Target, a bacterial DUF1801 domain-containing protein: MSDIKEKFSSVDDYIRSFPEDVQEILEQLRQIIKATVPEAEEVISYNMPTYKLNGQLVYFAGWKKHIALYAAGSAAKLYADELVPYLQDKGTLQFPLNQPMPFDLIRRIVLYRAQENLDTQSSKTV

Starting binder, a nanobody (VHH) of 119 residues: QVQLVESGGGLVQAGGTLKLSCAASGSLPNVIIMAWYRQAPGKQRELVASITDVGTPFYADSVKGRFTISKDNAENTLYLRMNSLKPEDTAVYYCKALEIVNGRRVSYWGQGTQVTVSS

Predicted structure:
């Protein structure tokens, strides 16, 4: 885990701070989110890549041995069996960098969270 | 042991097109990402494009809209179609495969193929 002395102004700069093979993985995670939810706003929040769609959608961080995905909400209930290897206390998902990266599962989580946020928006307008 | 062999490089005029190929000599059952890198003389190697095991592509800003990455899973071959080539695209292009094997990240690199774009 790097020292948090460095502040990032963009997701590009954030990703570039990692080793080359980790950059590849983070860039693909970024592209999955952007492809799944092209209308989501991409920003840096709390010094991490953050995505917003009618509120918080997902955000992620790279660590020495894993990537953390913060996709709070009811997604954990829907995919519980598939998520068990990755689920940590308080609903954080951790994907070890020394294991296969489940890109399709991540895509499905992001898609579910996007639909949940949009459904909440529809309820508010009724 | 898997070997990656690039081909399709060469000399081309600005605005031209090239298609690079990267053939794998064996199975890559644990690959999570395949990628093209390039390195110009005196510069650091840079990621050009990558594609996941489920087909999601990424492109560096400098090539987006001009280059297309694809792979043929049946033939274990990675491709890079390069359109609208510019002199700044001149570099040695490398194929890379990233696998996760027995709890370790393992990278395989090809030997590179030269692309030279003349003005």
């Amino acid at each position: 885990m790097s020292d948090i002395k460095e502040k990032f102004s963009s997701v590009d700069d954030y990703i570039r701070s990692f080793p080359e093979d980790v950059q590849e993985i983070l860039e693909q995670l970024r592209q999955i989110i952007k492809a799944t939810v092209p209308e989501a706003e991409e920003v840096i929040s709390y010094n991490m890549p953050t995505y917003k769609l009618n509120g918080q959608l997902v955000y992620f961080a790279g660590w020495k041995k894993h990537i953390a995905l913060y996709a709070a909400g009811s997604a954990a209930k829907l995919y519980a069996d598939e998520l068990v290897p990755y689920l940590q206390d308080k609903g954080t998902l951790q994907f070890p960098l020394n294991q296969p990266m489940p890109f399709d599962l991540i895509r499905r989580i992001v898609l579910y969270r996007a639909q949940e946020n949009l459904d909440t928006q529809s309820s508010k307008t009724v | 042991q898997v070997q990656l062999v690039e081909s399709g490089g060469g000399l081309v005029q600005a605005g031209g097109t090239l298609k690079l190929s990267c053939a794998a000599s064996g199975s890559l059952p644990n690959v999570i990402i395949m990628a093209w890198y390039r390195q110009a003389p005196g510069k650091q190697r840079e990621l050009v494009a990558s594609i996941t095991d489920v087909g999601t592509p990424f492109y560096a800003d400098s090539v987006k809209g001009r280059f297309t990455i694809s792979k043929d899973n049946a033939e274990n071959t990675l491709y890079l179609r390069m359109n609208s080539l510019k002199p700044e695209d001149t570099a040695v292009y490398y194929c890379k495969a990233l696998e996760i094997v027995n709890g370790r990240r393992v990278s395989y690199w090809g030997q590179g193929t030269q692309v030279t774009v003349s003005s």

The site centres on a helical stretch of the target that includes acidic D21 and E24, hydrophobic I25 and polar Q28. Beside it lie the target's loop from L97 to M101 and F103 in the following helix. The binder meets this surface with all three CDR loops and part of its framework. Residues are numbered sequentially along each chain, not by an antibody scheme. All structures and binding effects here are computed, not measured.

## Round 1: I33L

The binder's I33, in CDR1, rests against the target's E24, I25, Q28 and F103. In this model, I33L appears to leave the binder worse at binding the target. The variant has no reliable placement, so its contacts are unknown. Leucine is as hydrophobic as isoleucine but branches further from the backbone, which suggests that shape matters here.

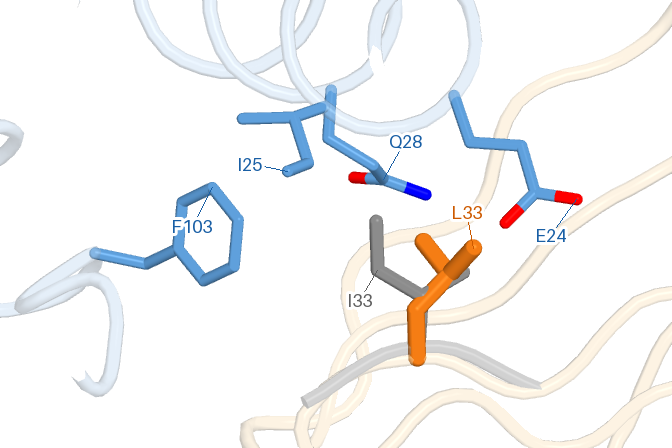
I33L laid onto the earlier design's pose, with the old side chain gray, the new one orange and target E24, I25, Q28 and F103 blue. The close-ups each come from a single predicted structure, whose polar contacts are dashed; a bond that most other predictions lack is treated as absent in the text.

## Round 2: L98M

The binder's L98, in CDR3, lies against the target's D21 and I25. L98M is predicted to destabilize the complex, and no dependable binding geometry emerges. The longer, more flexible methionine may fill this space less snugly than branched leucine.

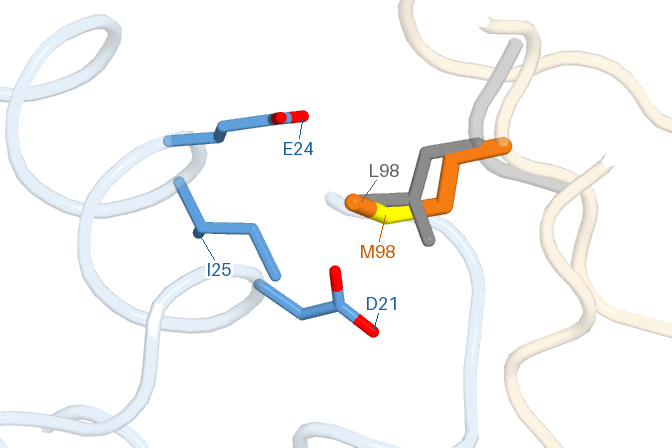
L98M with target D21, E24 and I25.

## Round 3: F58H, L98S and I100S

In the binder, CDR2's F58 contacts target E27 and Q31, L98 contacts D21 and I25, and CDR3's I100 contacts N98, Q99 and P100. With F58H, L98S and I100S together, interaction is predicted to be disfavoured. The variant's position on the target is uncertain. Each substitution makes a hydrophobic side chain smaller and more polar, a plausible cost, but this round cannot separate their effects.

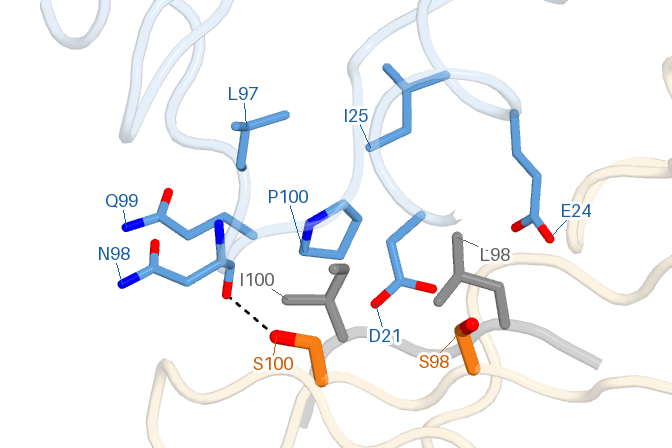
I100S and L98S with target D21, I25 and the loop from L97 to P100.

## Round 4: I51N, T52M and F58S

In the binder's CDR2, I51 only grazes target Q28, T52 sits against Q28 and F103, and F58 against E27 and Q31. The I51N, T52M and F58S variant is expected to bind worse. It cannot be placed with confidence. Crowding by methionine, loss of the aromatic ring or disturbance of the loop by asparagine could each contribute.

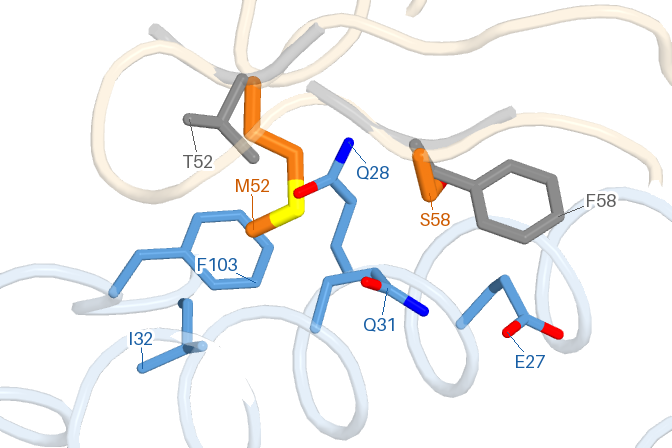
T52M and F58S laid onto the earlier design's pose, with target E27, Q28, Q31 and F103.

## Round 5: R105K

The binder's R105, in CDR3, forms a salt bridge with target D21 and lies against L97. In this model, R105K appears to weaken binding, and the arrangement of the complex becomes uncertain. Lysine keeps the positive charge, so arginine's reach or its flat guanidinium group probably matters too.

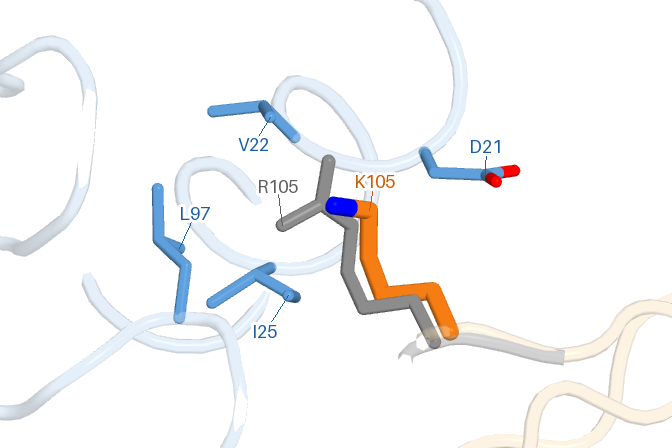
R105K with target D21, V22, I25 and L97.

## Round 6: I100S

The binder's I100 lies along the target's N98, Q99 and P100. I100S on its own is predicted to destabilize the complex. No trustworthy structure results. Serine probably offers too little nonpolar surface to cover this loop, including its proline ring.

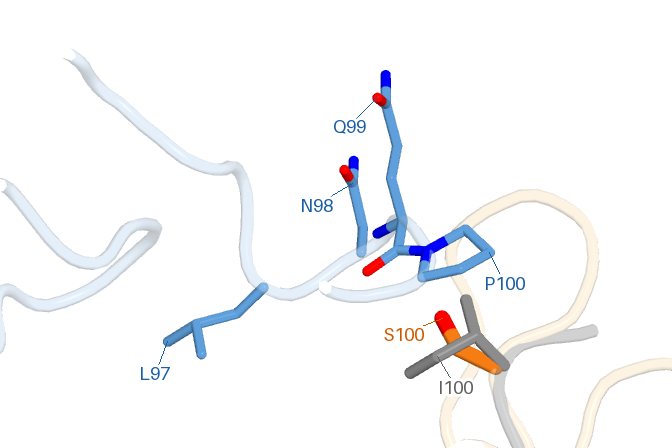
I100S with target L97, N98, Q99 and P100.

## Round 7: L98H

L98H replaces the binder's leucine that contacts target D21 and I25. Interaction is predicted to be disfavoured, with no well-defined binding mode. Histidine might in principle pair with D21, but this result and that of L98M suggest a preference for a compact aliphatic group beside I25.

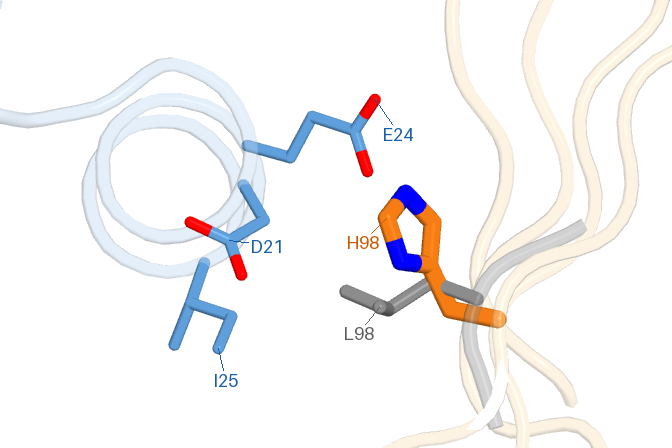
L98H laid onto the earlier design's pose, with target D21, E24 and I25.

## Round 8: R105H

R105H replaces the binder's arginine that pairs with target D21 and touches L97. The variant is expected to bind worse, and its placement is unreliable. Histidine is shorter and mostly uncharged at neutral pH, so, like lysine, it probably cannot reproduce arginine's contacts.

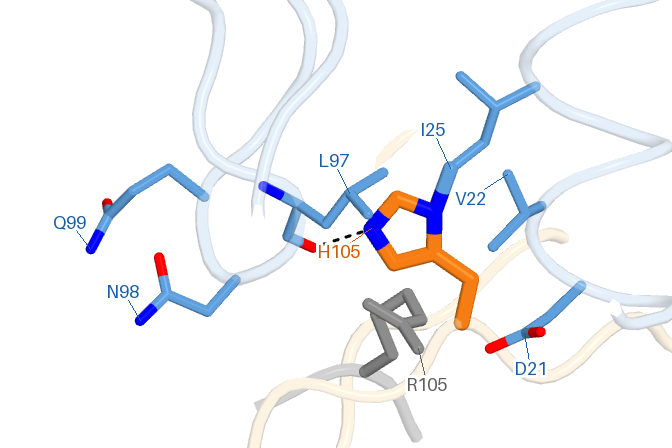
R105H with target D21, V22, I25 and L97.

## Round 9: P57T

The binder's P57, in CDR2, makes only glancing contact with target Q28 and Q31. In this model, P57T appears to improve binding, and it is carried forward into the best design so far.

T57 remains just as peripheral, but the neighbouring binder residue T56 now contacts target I32. The binder's K64 also comes near the target's like-charged K34. Removing proline's backbone constraint may let CDR2 settle more closely, which would make the benefit indirect.

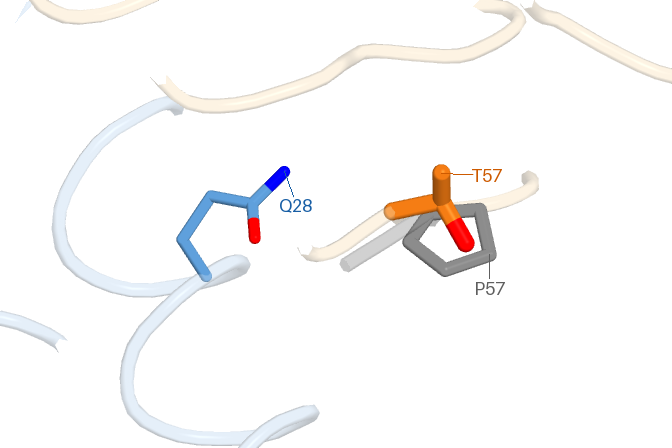
P57T with target Q28.

## Round 10: T56L

The binder's T56 hydrogen-bonds to target Q28 and touches I32. T56L is predicted to leave the stability of the complex about unchanged, and it is not kept.

L56 still touches I32 and bonds to Q28 through its backbone. Elsewhere, the binder's Y37 and W109 lose contact with target E20, and its R105 with L97. The threonine hydroxyl seems dispensable, while the larger side chain brings no net gain.

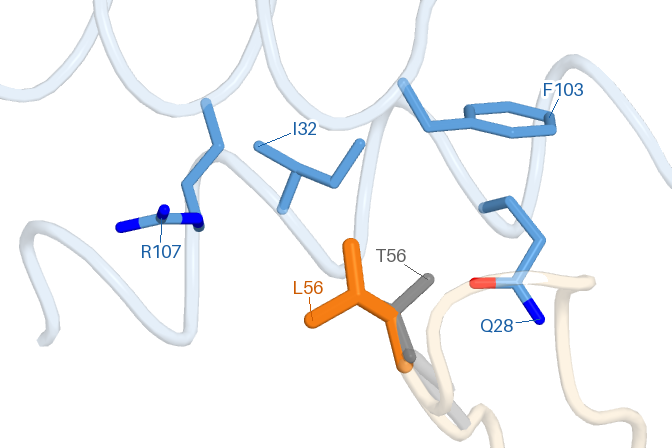
T56L with target Q28, I32, F103 and R107.

## Round 11: D53F

The binder's D53, in CDR2, just brushes target F103. Under D53F, interaction is predicted to be disfavoured. The variant has no dependable placement, so there is no evidence of the two rings stacking. The bulky ring may disturb the loop, but the contacts do not explain the result.

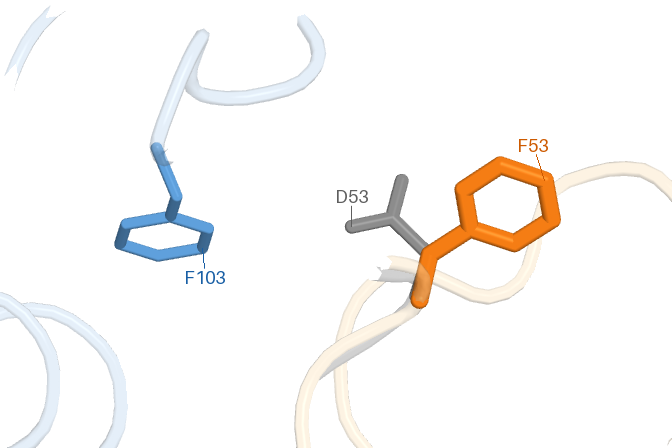
D53F with target F103.

## Round 12: S107N

The binder's S107, in CDR3, has no consistent contact with the target. The S107N variant is expected to bind far better, and it becomes the best design so far, retaining P57T.

N107 lies against target D21 and hydrogen-bonds to it. Asparagine reaches further than serine, and its amide can donate to a carboxylate, which probably explains much of the gain. The like-charge approaches of binder D61 to target D12 and binder K64 to target K34 also disappear, which may help.

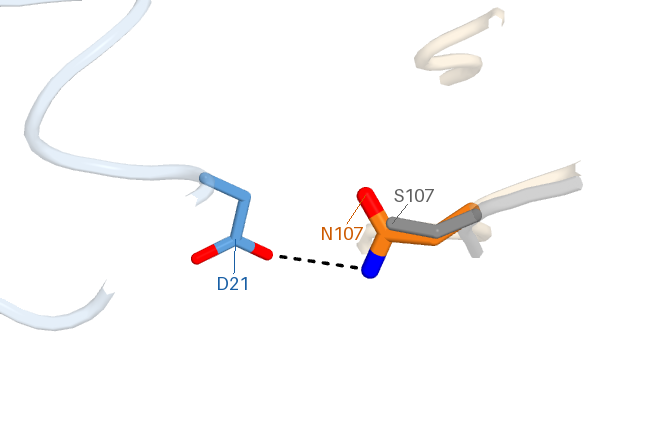
S107N with target D21.

## Round 13: I100D

I100D replaces the binder's isoleucine along target N98, Q99 and P100. In this model, it appears to leave the binder far worse at binding, with no credible arrangement of the complex. As with serine, nonpolar surface is lost. Aspartate would also bring a charge that is costly to bury against an uncharged loop.

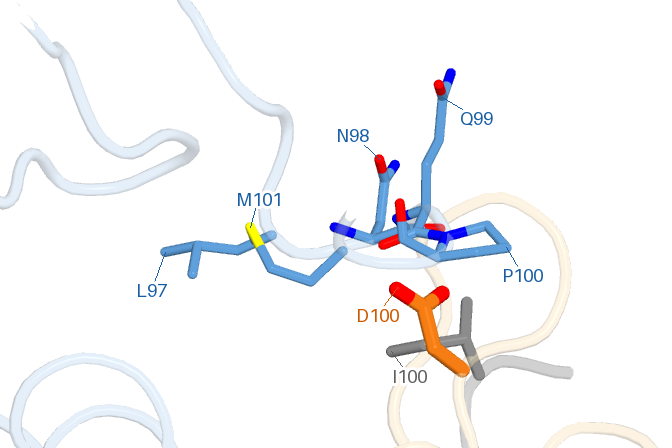
I100D laid onto the earlier design's pose, with the target's loop from L97 to M101.

## Round 14: T52A, F58Y and I100V

In the best design so far, T52 contacts target Q28 and F103, F58 contacts E27, and I100 contacts N98, Q99 and P100. Together, T52A, F58Y and I100V are predicted to stabilize the complex, and all three are carried forward.

A52 and V100 keep their predecessors' partners. Y58 lies against E27 and Q31 and adds a hydrogen bond to target R16. The binder's V54 gains contact with F103, while its S50 loses a backbone hydrogen bond to Q28. Tyrosine's hydroxyl and a closer approach allowed by alanine are both plausible benefits, but no substitution can be credited alone. Valine preserves the branched, nonpolar character that serine and aspartate lack.

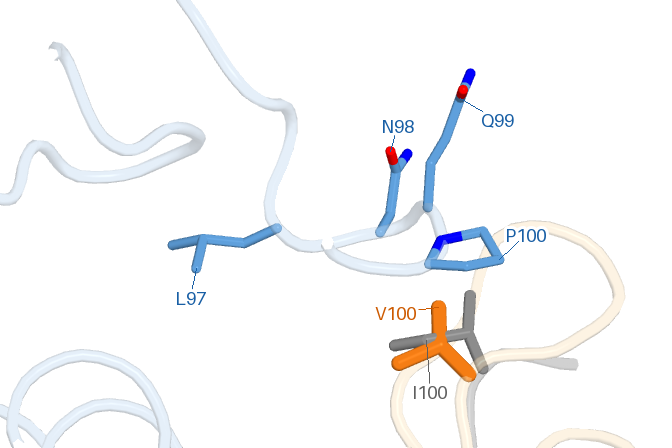
I100V with target L97, N98, Q99 and P100.

## Round 15: N102G

The binder's N102, in CDR3, makes no lasting contact with the target. Under N102G, interaction is predicted to be essentially unaffected, and the substitution is not kept. G102 makes no lasting contact either, consistent with a position outside the interface.

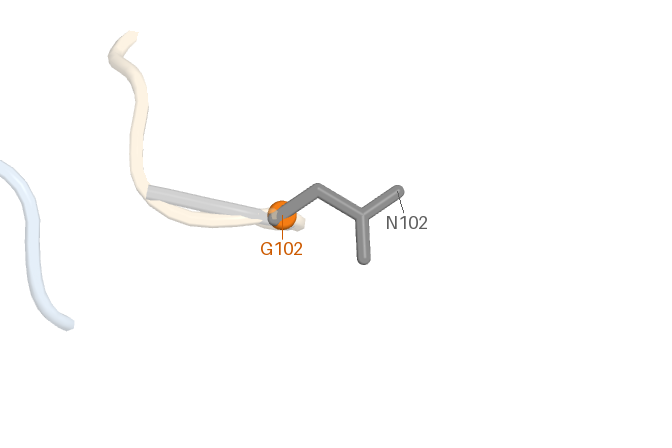
N102G, with no target residue close enough to be drawn.

## The resulting design

The best design overall is that of round 14, carrying T52A, P57T, F58Y, I100V and S107N. It is predicted to bind far better than the starting nanobody, with a confidently modelled interface.

Its sequence: QVQLVESGGGLVQAGGTLKLSCAASGSLPNVIIMAWYRQAPGKQRELVASIADVGTTYYADSVKGRFTISKDNAENTLYLRMNSLKPEDTAVYYCKALEVVNGRRVNYWGQGTQVTVSS

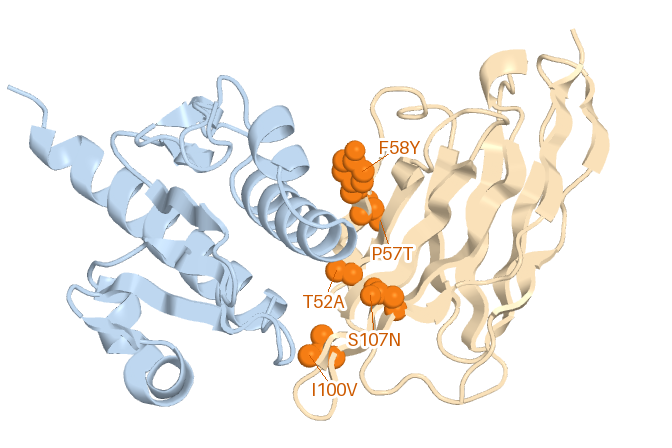
The whole final complex, with the target pale blue, the binder pale orange and side chains that differ from the start as orange spheres.

## What the target favours

The predictions favour branched hydrophobic side chains at the centre of the interface: the binder's I33 and L98 around target I25, and valine or isoleucine at binder position 100 against the N98 to P100 loop. Target D21 is best served by arginine at binder position 105 and asparagine at 107. The binder's R45 pairs with target E20, and its Y37 and K96 with E24, although these positions remain untested.

In CDR2, the predictions favour threonine over proline at 57 and, as part of a combined change, alanine at 52 and tyrosine at 58, which reaches target R16. Position 56 tolerates leucine, and CDR3's position 102 tolerates glycine.

They argue against serine and especially aspartate at binder position 100, methionine or histidine at 98, and phenylalanine at 53. Even the conservative I33L and R105K are predicted to weaken binding, so at those positions shape appears to matter as well as hydrophobicity or charge.